Antibody mutations against a DUF3194 domain-containing protein

The surface this antibody covers on its target, a DUF3194 domain-containing protein from Thermoprotei, is largely helical, with hydrophobic side chains set among acidic and basic ones. All structures and binding effects here are model predictions, and experiments might show something different.

Target sequence: MFVDKKESSIISLNLDLEKIDENVLSEIIFDAEEIIRQYIVKEVGDKLVSDLNITIIVDKNDKITFTIDVAFSAPKFLEMEYDNIIDNAIRNAAKVIEERLMMYVKK

Starting antibody Fv: VH: EVKLVESGGGLVKPGGSLKLSCAASGFSLSSGLSSWVRQTADKRLEWVASIFLTDDIFYSGSVKGRFTISRDIARNILYLQMSSLRSEDTAMYYCARLDFESYRKIHWGQGTLVTVSS VL: DVVVTQTPLSLPVSLGDQASISCRSSEVYSSSRGIYRIEWYLQKPGQSPKLLIYKASNRAPGVPDRFSGSGSGTDFTLKISRVEAEDLGVYYCFDKLIFSWKFGGGTKLEIK

The two are predicted to dock like this:
Amino acid sequence: MFVDKKESSIISLNLDLEKIDENVLSEIIFDAEEIIRQYIVKEVGDKLVSDLNITIIVDKNDKITFTIDVAFSAPKFLEMEYDNIIDNAIRNAAKVIEERLMMYVKK
Amino acid sequence: EVKLVESGGGLVKPGGSLKLSCAASGFSLSSGLSSWVRQTADKRLEWVASIFLTDDIFYSGSVKGRFTISRDIARNILYLQMSSLRSEDTAMYYCARLDFESYRKIHWGQGTLVTVSS
Amino acid sequence: DVVVTQTPLSLPVSLGDQASISCRSSEVYSSSRGIYRIEWYLQKPGQSPKLLIYKASNRAPGVPDRFSGSGSGTDFTLKISRVEAEDLGVYYCFDKLIFSWKFGGGTKLEIK
């Protein structure tokens, strides 16, 4: 069974965008991807998930926008709520992204 | 300054129960990842359980079904309820917190000793 | 389930020696990204573990440059170019899977 979900989030924090460079963004993207990957593998089972693809696109203009696309294959007979598993994985990643960005909030 | 202080360790017989506490200060337990890690006498470290900022909970296979991690956000205390204790659960139990700021630094408590013997 | 294998388990040295510790993680699911997860810690007697190296090769603030980390995929190495007395203790390789922390068995660095 193939599952695919795409979400975008605009972070409305008052951020000092000049201080959020490519190194900071790379670290945030790495943490977000690892959270999603490990959450899905844990919830579904490491031997049952195949073709797991996580794409995170960051647009830094007037605002910072993270677009997250998650896709994988898993057995149909498990009757898992795969959409809810992806939603929870993305929610966990979004909270970490916010926590990491809090140090760049303008006074 | 982040500080973690464990308590509640002691001597317990096999099959018994024990509840560990970790008083946290300098941060809220509603942030980051809060964990229990144990160290056996041979100095081997073993992750036990974690509770994430979203209230998602994760257990190692060796304790799943026997241990329960929980937290009291208002009092800022992390708990580990241990049941059906075995001799192999004998260890120093550390409270630990993963901070998602700077390179995901881990803050450790000083530990509380749990001894399971007859 | 992920297993982290660390060798040697005991490493007796003389002061001034070079020391080398190996770490292998069985995590194959994202092995190309293992360098972002691997950390090295030192635990001195009576203390909690302290971070030495993060992202396989980056020294944590305050860590002397005689410590270096390297590796890729599933195989990683910590080297100490010249051991000092303050370096004695137990070294841990850590595959920092966020929801499931996996430690190597430890390497005790001690004076022979």

H: and L: mark the antibody's heavy and light chains, each numbered sequentially, and residues without a prefix belong to the target. At the start, the light chain covers a stretch from E27 to V41, while the heavy chain mainly meets N92, K95, V96 and E99. Each candidate is compared with the parent, the best design up to that point.

1. Q: True or false: L:Y36I+L:L97T is predicted to outperform the parent in binding. A: False, it is predicted to underperform. In the parent, L:Y36 in CDR-L1 rests against F30, and L:L97 in CDR-L3 lies against Q38. The candidate has no reliable placement on the target, so its contacts are unknown. Losing an aromatic partner for F30 and shortening the side chain beside Q38 could each contribute.

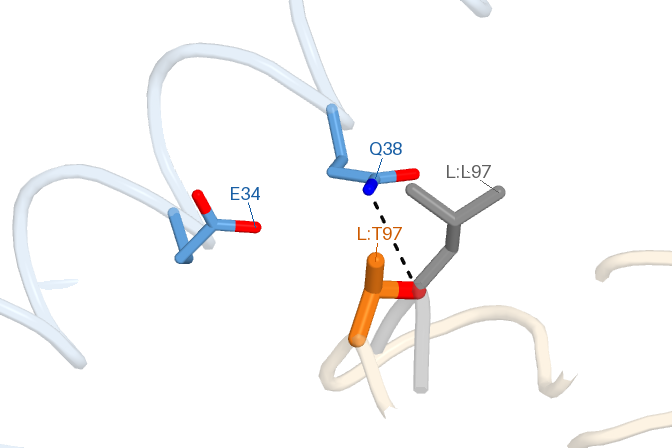
L:L97T is shown near E34 and Q38, with the old side chain gray, the new one orange and target residues blue. Dashes in these pictures mark polar contacts in a single prediction; the discussion ignores those that don't recur across predictions.

2. Q: Can H:L53K out-bind the parent in the model? A: No, it falls far short. H:L53 in CDR-H2 lies along K95, whose long hydrocarbon stem suits a nonpolar neighbor. The lysine candidate cannot be positioned with confidence. A plausible reason is that it brings a positive charge up to a target residue that is already positive.

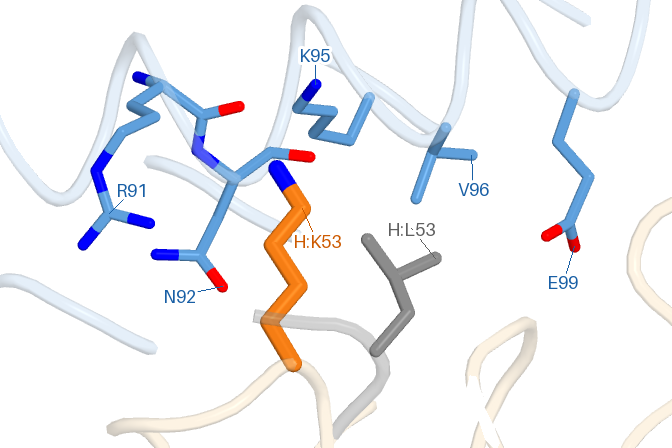
H:L53K is laid onto the parent's pose near N92, K95, V96 and E99.

3. Q: Could H:F52I+L:R33S give the antibody a tighter hold? A: No, the predicted hold is looser. H:F52 in CDR-H2 covers N92 and V96, whereas isoleucine only grazes N92. L:R33 in CDR-L1 touches F30 and forms a salt bridge with E33, though it sits near the target's like-charged R37. Serine replaces all this with a hydrogen bond to E34. New contacts from H:L53 to V96 and L:I98 to Q38 apparently do not make up for the lost ring and charge pair.

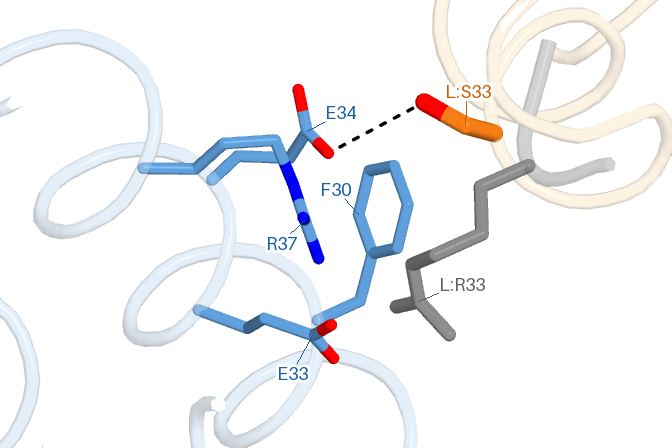
L:R33S is shown with the target's F30, E33, E34 and R37.

4. Q: Does H:G32E+L:F99Y compromise recognition of the target? A: Yes, predicted recognition suffers badly. The backbone of H:G32 in CDR-H1 hydrogen-bonds to E99. L:F99 in CDR-L3 nestles among I35, Q38 and Y39, with a backbone hydrogen bond to Q38. No dependable arrangement emerges for the candidate. Glutamate might repel E99, and tyrosine's hydroxyl might fit poorly in a partly hydrophobic site, but the two effects cannot be separated.

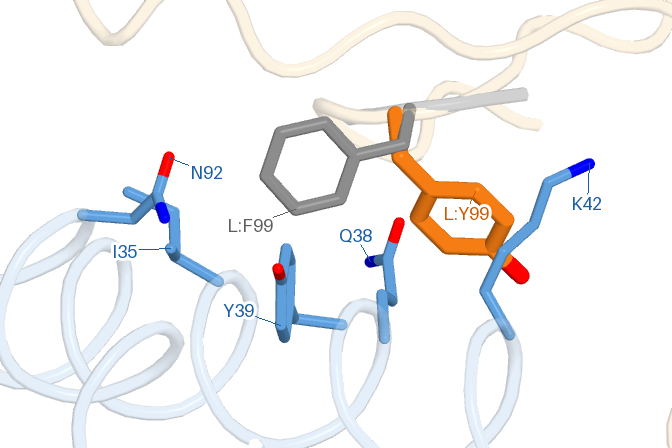
L:F99Y is overlaid on the parent's pose among I35, Q38, Y39 and K42.

5. Q: Rank L:R33P+L:I98R against the parent: which binds more strongly? A: The parent, by a wide predicted margin. L:I98 in CDR-L3 sits against E34 and I35, and its backbone bonds to Q38. The model leaves the candidate's position unresolved. Proline cannot keep the salt bridge from L:R33 to E33, and arginine puts a long, charged side chain beside the nonpolar I35. Either could be responsible.

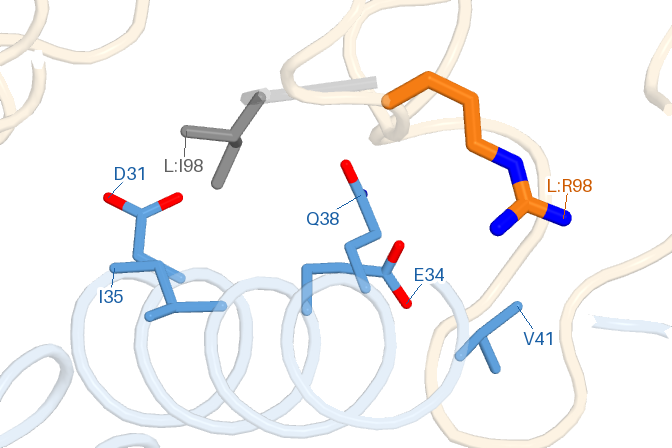
L:I98R is laid onto the parent's pose near D31, E34, I35 and Q38.

6. Q: True or false: L:R33V+L:R37K would bind better than the parent. A: False, the prediction is that it binds worse. Both CDR-L1 arginines touch F30 in the parent. Valine keeps that contact but loses the salt bridge to E33, and lysine only brushes the ring. L:Y36 gains contact with E27, while H:R104 no longer lies against D31 and L:F99 loses its backbone bond to Q38. The lost polar links may explain the decline.

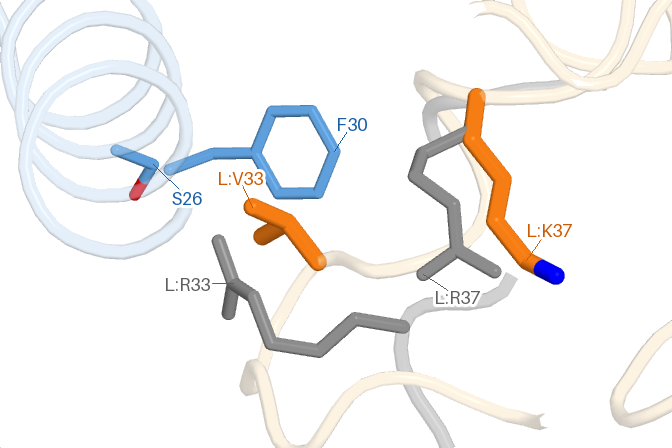
L:R33V+L:R37K is shown near S26 and F30, with the parent laid onto the candidate's pose.

7. Q: Can H:L53P+L:G34L out-bind the parent? A: Yes, the model says it can. Proline keeps leucine's contact with K95, while L:34 in CDR-L1 has no lasting target contact before or after. In CDR-H3, H:F100 gains E99 and H:Y103 gains D31 and R100. Meanwhile H:R104 loses its salt bridge to D31, and L:Y29 leaves the target's R37. Proline may stiffen CDR-H2 while staying compact and uncharged, but neither mutation can be credited alone. Both carry forward in the new parent.

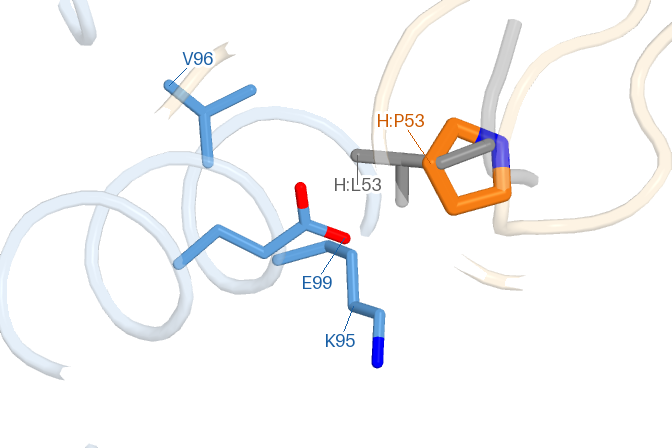
H:L53P is shown beside K95, V96 and E99.

8. Q: Could H:T54P+L:Y36A tighten the hold on the target? A: No, it is expected to loosen it. H:T54 in CDR-H2 lies against R91 and N92 and hydrogen-bonds to N92. Proline has no hydroxyl for that bond and makes only a glancing contact with K95. The loop's contacts shift, with H:F52 and H:P53 gaining backbone bonds to K95 as H:P53 stops resting against it. Alanine at L:36 still meets F30 but offers less surface than a ring, so both mutations may carry a cost.

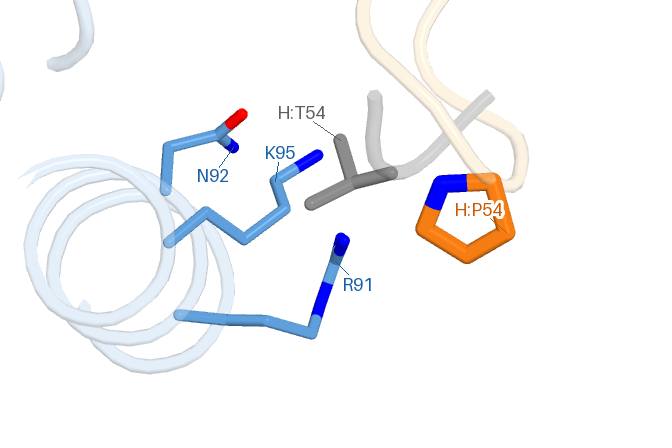
H:T54P is shown with R91, N92 and K95.

9. Q: Does H:Y103K compromise recognition? A: Yes, severely, according to the model. In this parent, H:Y103 in CDR-H3 touches D31, V96 and R100, bridging two stretches of the target. With lysine, the complex has no trustworthy pose. Losing the ring's contacts may matter in this setting, as may placing a second positive charge next to H:R104.

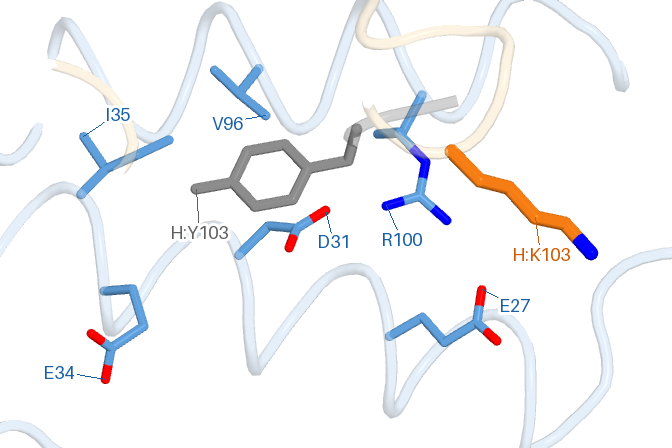
H:Y103K is shown with the target's E27, D31, V96 and R100.

10. Q: Rank H:D56Y against the parent: which is predicted to bind more strongly? A: The candidate appears stronger. H:D56 in CDR-H2 forms a salt bridge with R91 and a hydrogen bond with N92. Tyrosine gives up both, settling against Y39 and E43 and hydrogen-bonding to E43, while H:F58 loses contact with Y39. A ring tipped with a hydroxyl seems to suit this aromatic and acidic patch well enough to outweigh the lost charge pair. H:D56Y joins the parent.

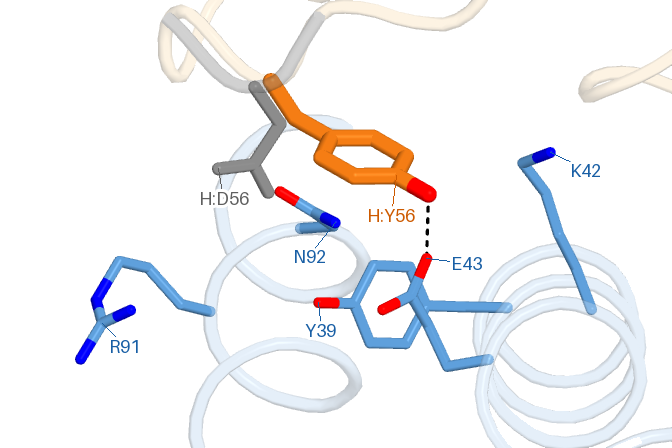
H:D56Y is shown among Y39, K42, E43, R91 and N92.

11. Q: True or false: H:E101S+L:I38L would outperform the parent in binding. A: False, the two are predicted to roughly tie. H:E101 in CDR-H3 leans on M102, whereas serine just skims R100 and M103. L:38 in CDR-L1 makes no sustained target contact with either side chain, and L:R33 gains closer contact with E33. The glutamate's contact may be worth little, or its loss may be offset. The parent is retained.

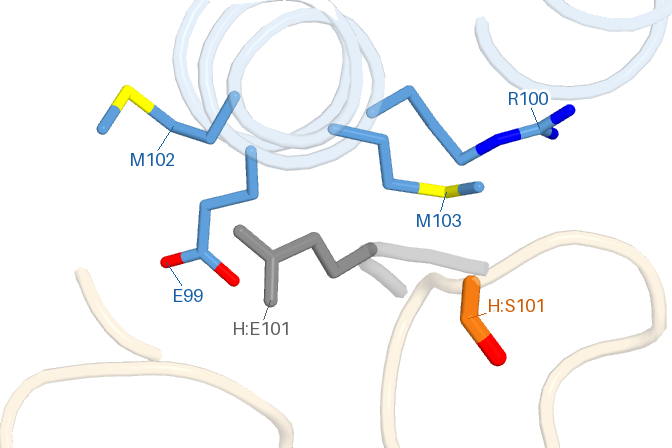
H:E101S is shown near R100, M102 and M103.

12. Q: Can H:P53F+L:R33S out-bind the parent? A: No, its predicted binding falls far short. Phenylalanine keeps K95 and adds V96, but H:T54 loses R91 and H:F100 loses E99. L:R33 here has salt bridges to both E33 and E34, and serine retains only contact with F30 and a hydrogen bond to E34. L:Y29 picks up the target's R37 and Q38, and the backbone of L:D1 bonds to D46. These additions seem not to repay the lost salt bridges, and the bulky ring may also unsettle CDR-H2.

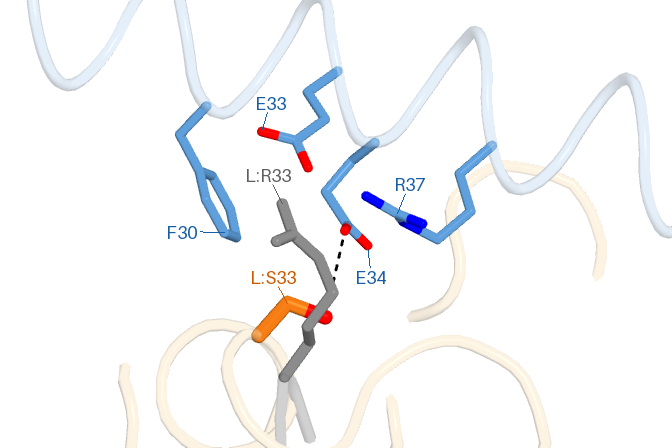
L:R33S is shown beside the target's F30, E33, E34 and R37.

13. Q: Could H:F100M+H:S102F give a tighter hold? A: No, the computed hold is looser. H:F100 in CDR-H3 covers V96 and E99, but methionine keeps only E99. H:102 stays marginal, brushing R100 as serine and M103 as phenylalanine. Although L:R33 gains contact with E33, the likeliest explanation is that V96 loses a hydrophobic partner and the new ring finds little to replace it.

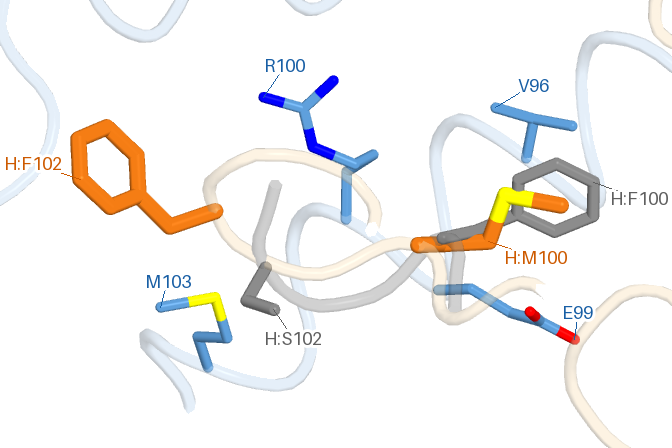
H:F100M+H:S102F is shown with V96, E99, R100 and M103.

14. Q: Does H:Y56N+L:F99N compromise recognition? A: Yes, a large loss is predicted. In the parent, H:Y56 engages Y39 and E43, while L:F99 touches I35, Q38, Y39 and K42. The model finds no convincing placement for the candidate. Both rings meet Y39, so replacing them with small polar side chains probably strips away much of the cover on this patch.

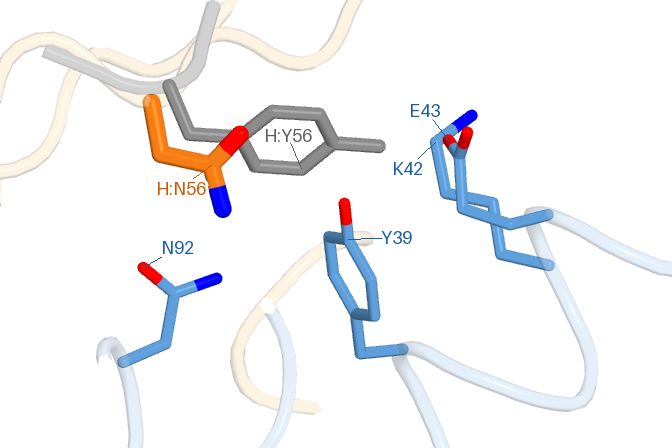
H:Y56N is laid onto the parent's pose near Y39, K42, E43 and N92.

15. Q: Rank H:Y103K+H:R104G against the parent: which binds more strongly? A: The candidate appears stronger in the model. In this parent, neither CDR-H3 residue keeps a steady contact with the target. Lysine now forms a salt bridge with E27 and lies against R100, glycine stays uninvolved, and H:P53 gains E99. The same lysine fared badly in candidate 9, where it replaced an engaged tyrosine. Glycine may help by removing a neighboring charge or freeing the loop, but this parent also differs by H:D56Y, so the cause of the reversal is uncertain. Both mutations are kept.

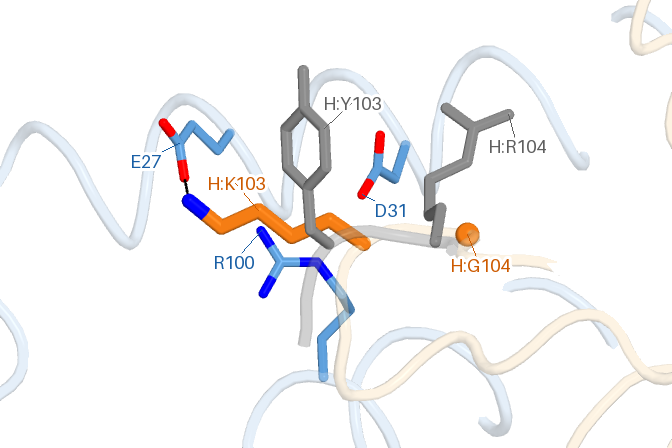
H:Y103K+H:R104G is shown with E27, D31 and R100.

Candidate 15 is the best design overall, carrying H:L53P+H:D56Y+H:Y103K+H:R104G+L:G34L. It is predicted to bind far better than the start, and its interface is modelled with confidence.

Final antibody Fv: VH: EVKLVESGGGLVKPGGSLKLSCAASGFSLSSGLSSWVRQTADKRLEWVASIFPTDYIFYSGSVKGRFTISRDIARNILYLQMSSLRSEDTAMYYCARLDFESKGKIHWGQGTLVTVSS VL: DVVVTQTPLSLPVSLGDQASISCRSSEVYSSSRLIYRIEWYLQKPGQSPKLLIYKASNRAPGVPDRFSGSGSGTDFTLKISRVEAEDLGVYYCFDKLIFSWKFGGGTKLEIK

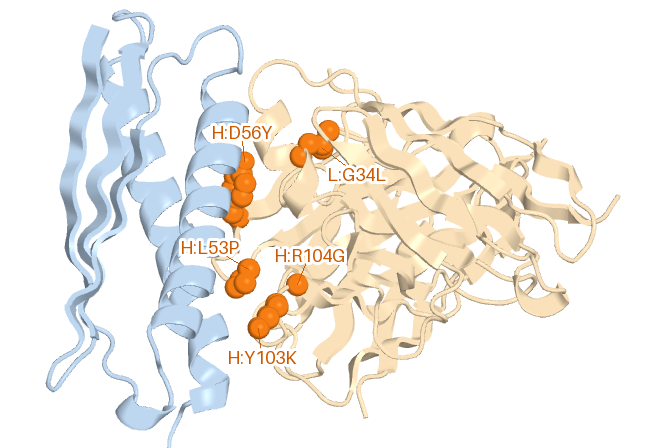
The whole final complex is shown with the target pale blue, the antibody pale orange and side chains that differ from the start as orange spheres.

For this target, the predictions favor aromatic and nonpolar side chains over the hydrophobic patches. L:F99 and L:I98 cover I35 and Q38, H:Y56 joins L:F99 at Y39, H:F52 and H:F100 cover V96, and L:Y36 meets F30. Around these, the predictions favor well-placed polar partners: arginine at L:33 for E33 and E34, threonine at H:54 for N92, tyrosine at H:56 for K42 and E43, and glycine at H:32, whose backbone bonds to E99. Compact, uncharged proline suits H:53 beside K95, and lysine at H:103 for E27 is favored only in the design that also has H:G104 and H:Y56.

The predictions argue against a positive charge facing K95, removing the arginine at L:33, trading engaged rings for smaller or more flexible side chains, and adding polar groups at L:98 or L:99. Most of these cautions come from paired mutations, so the share of each position remains uncertain.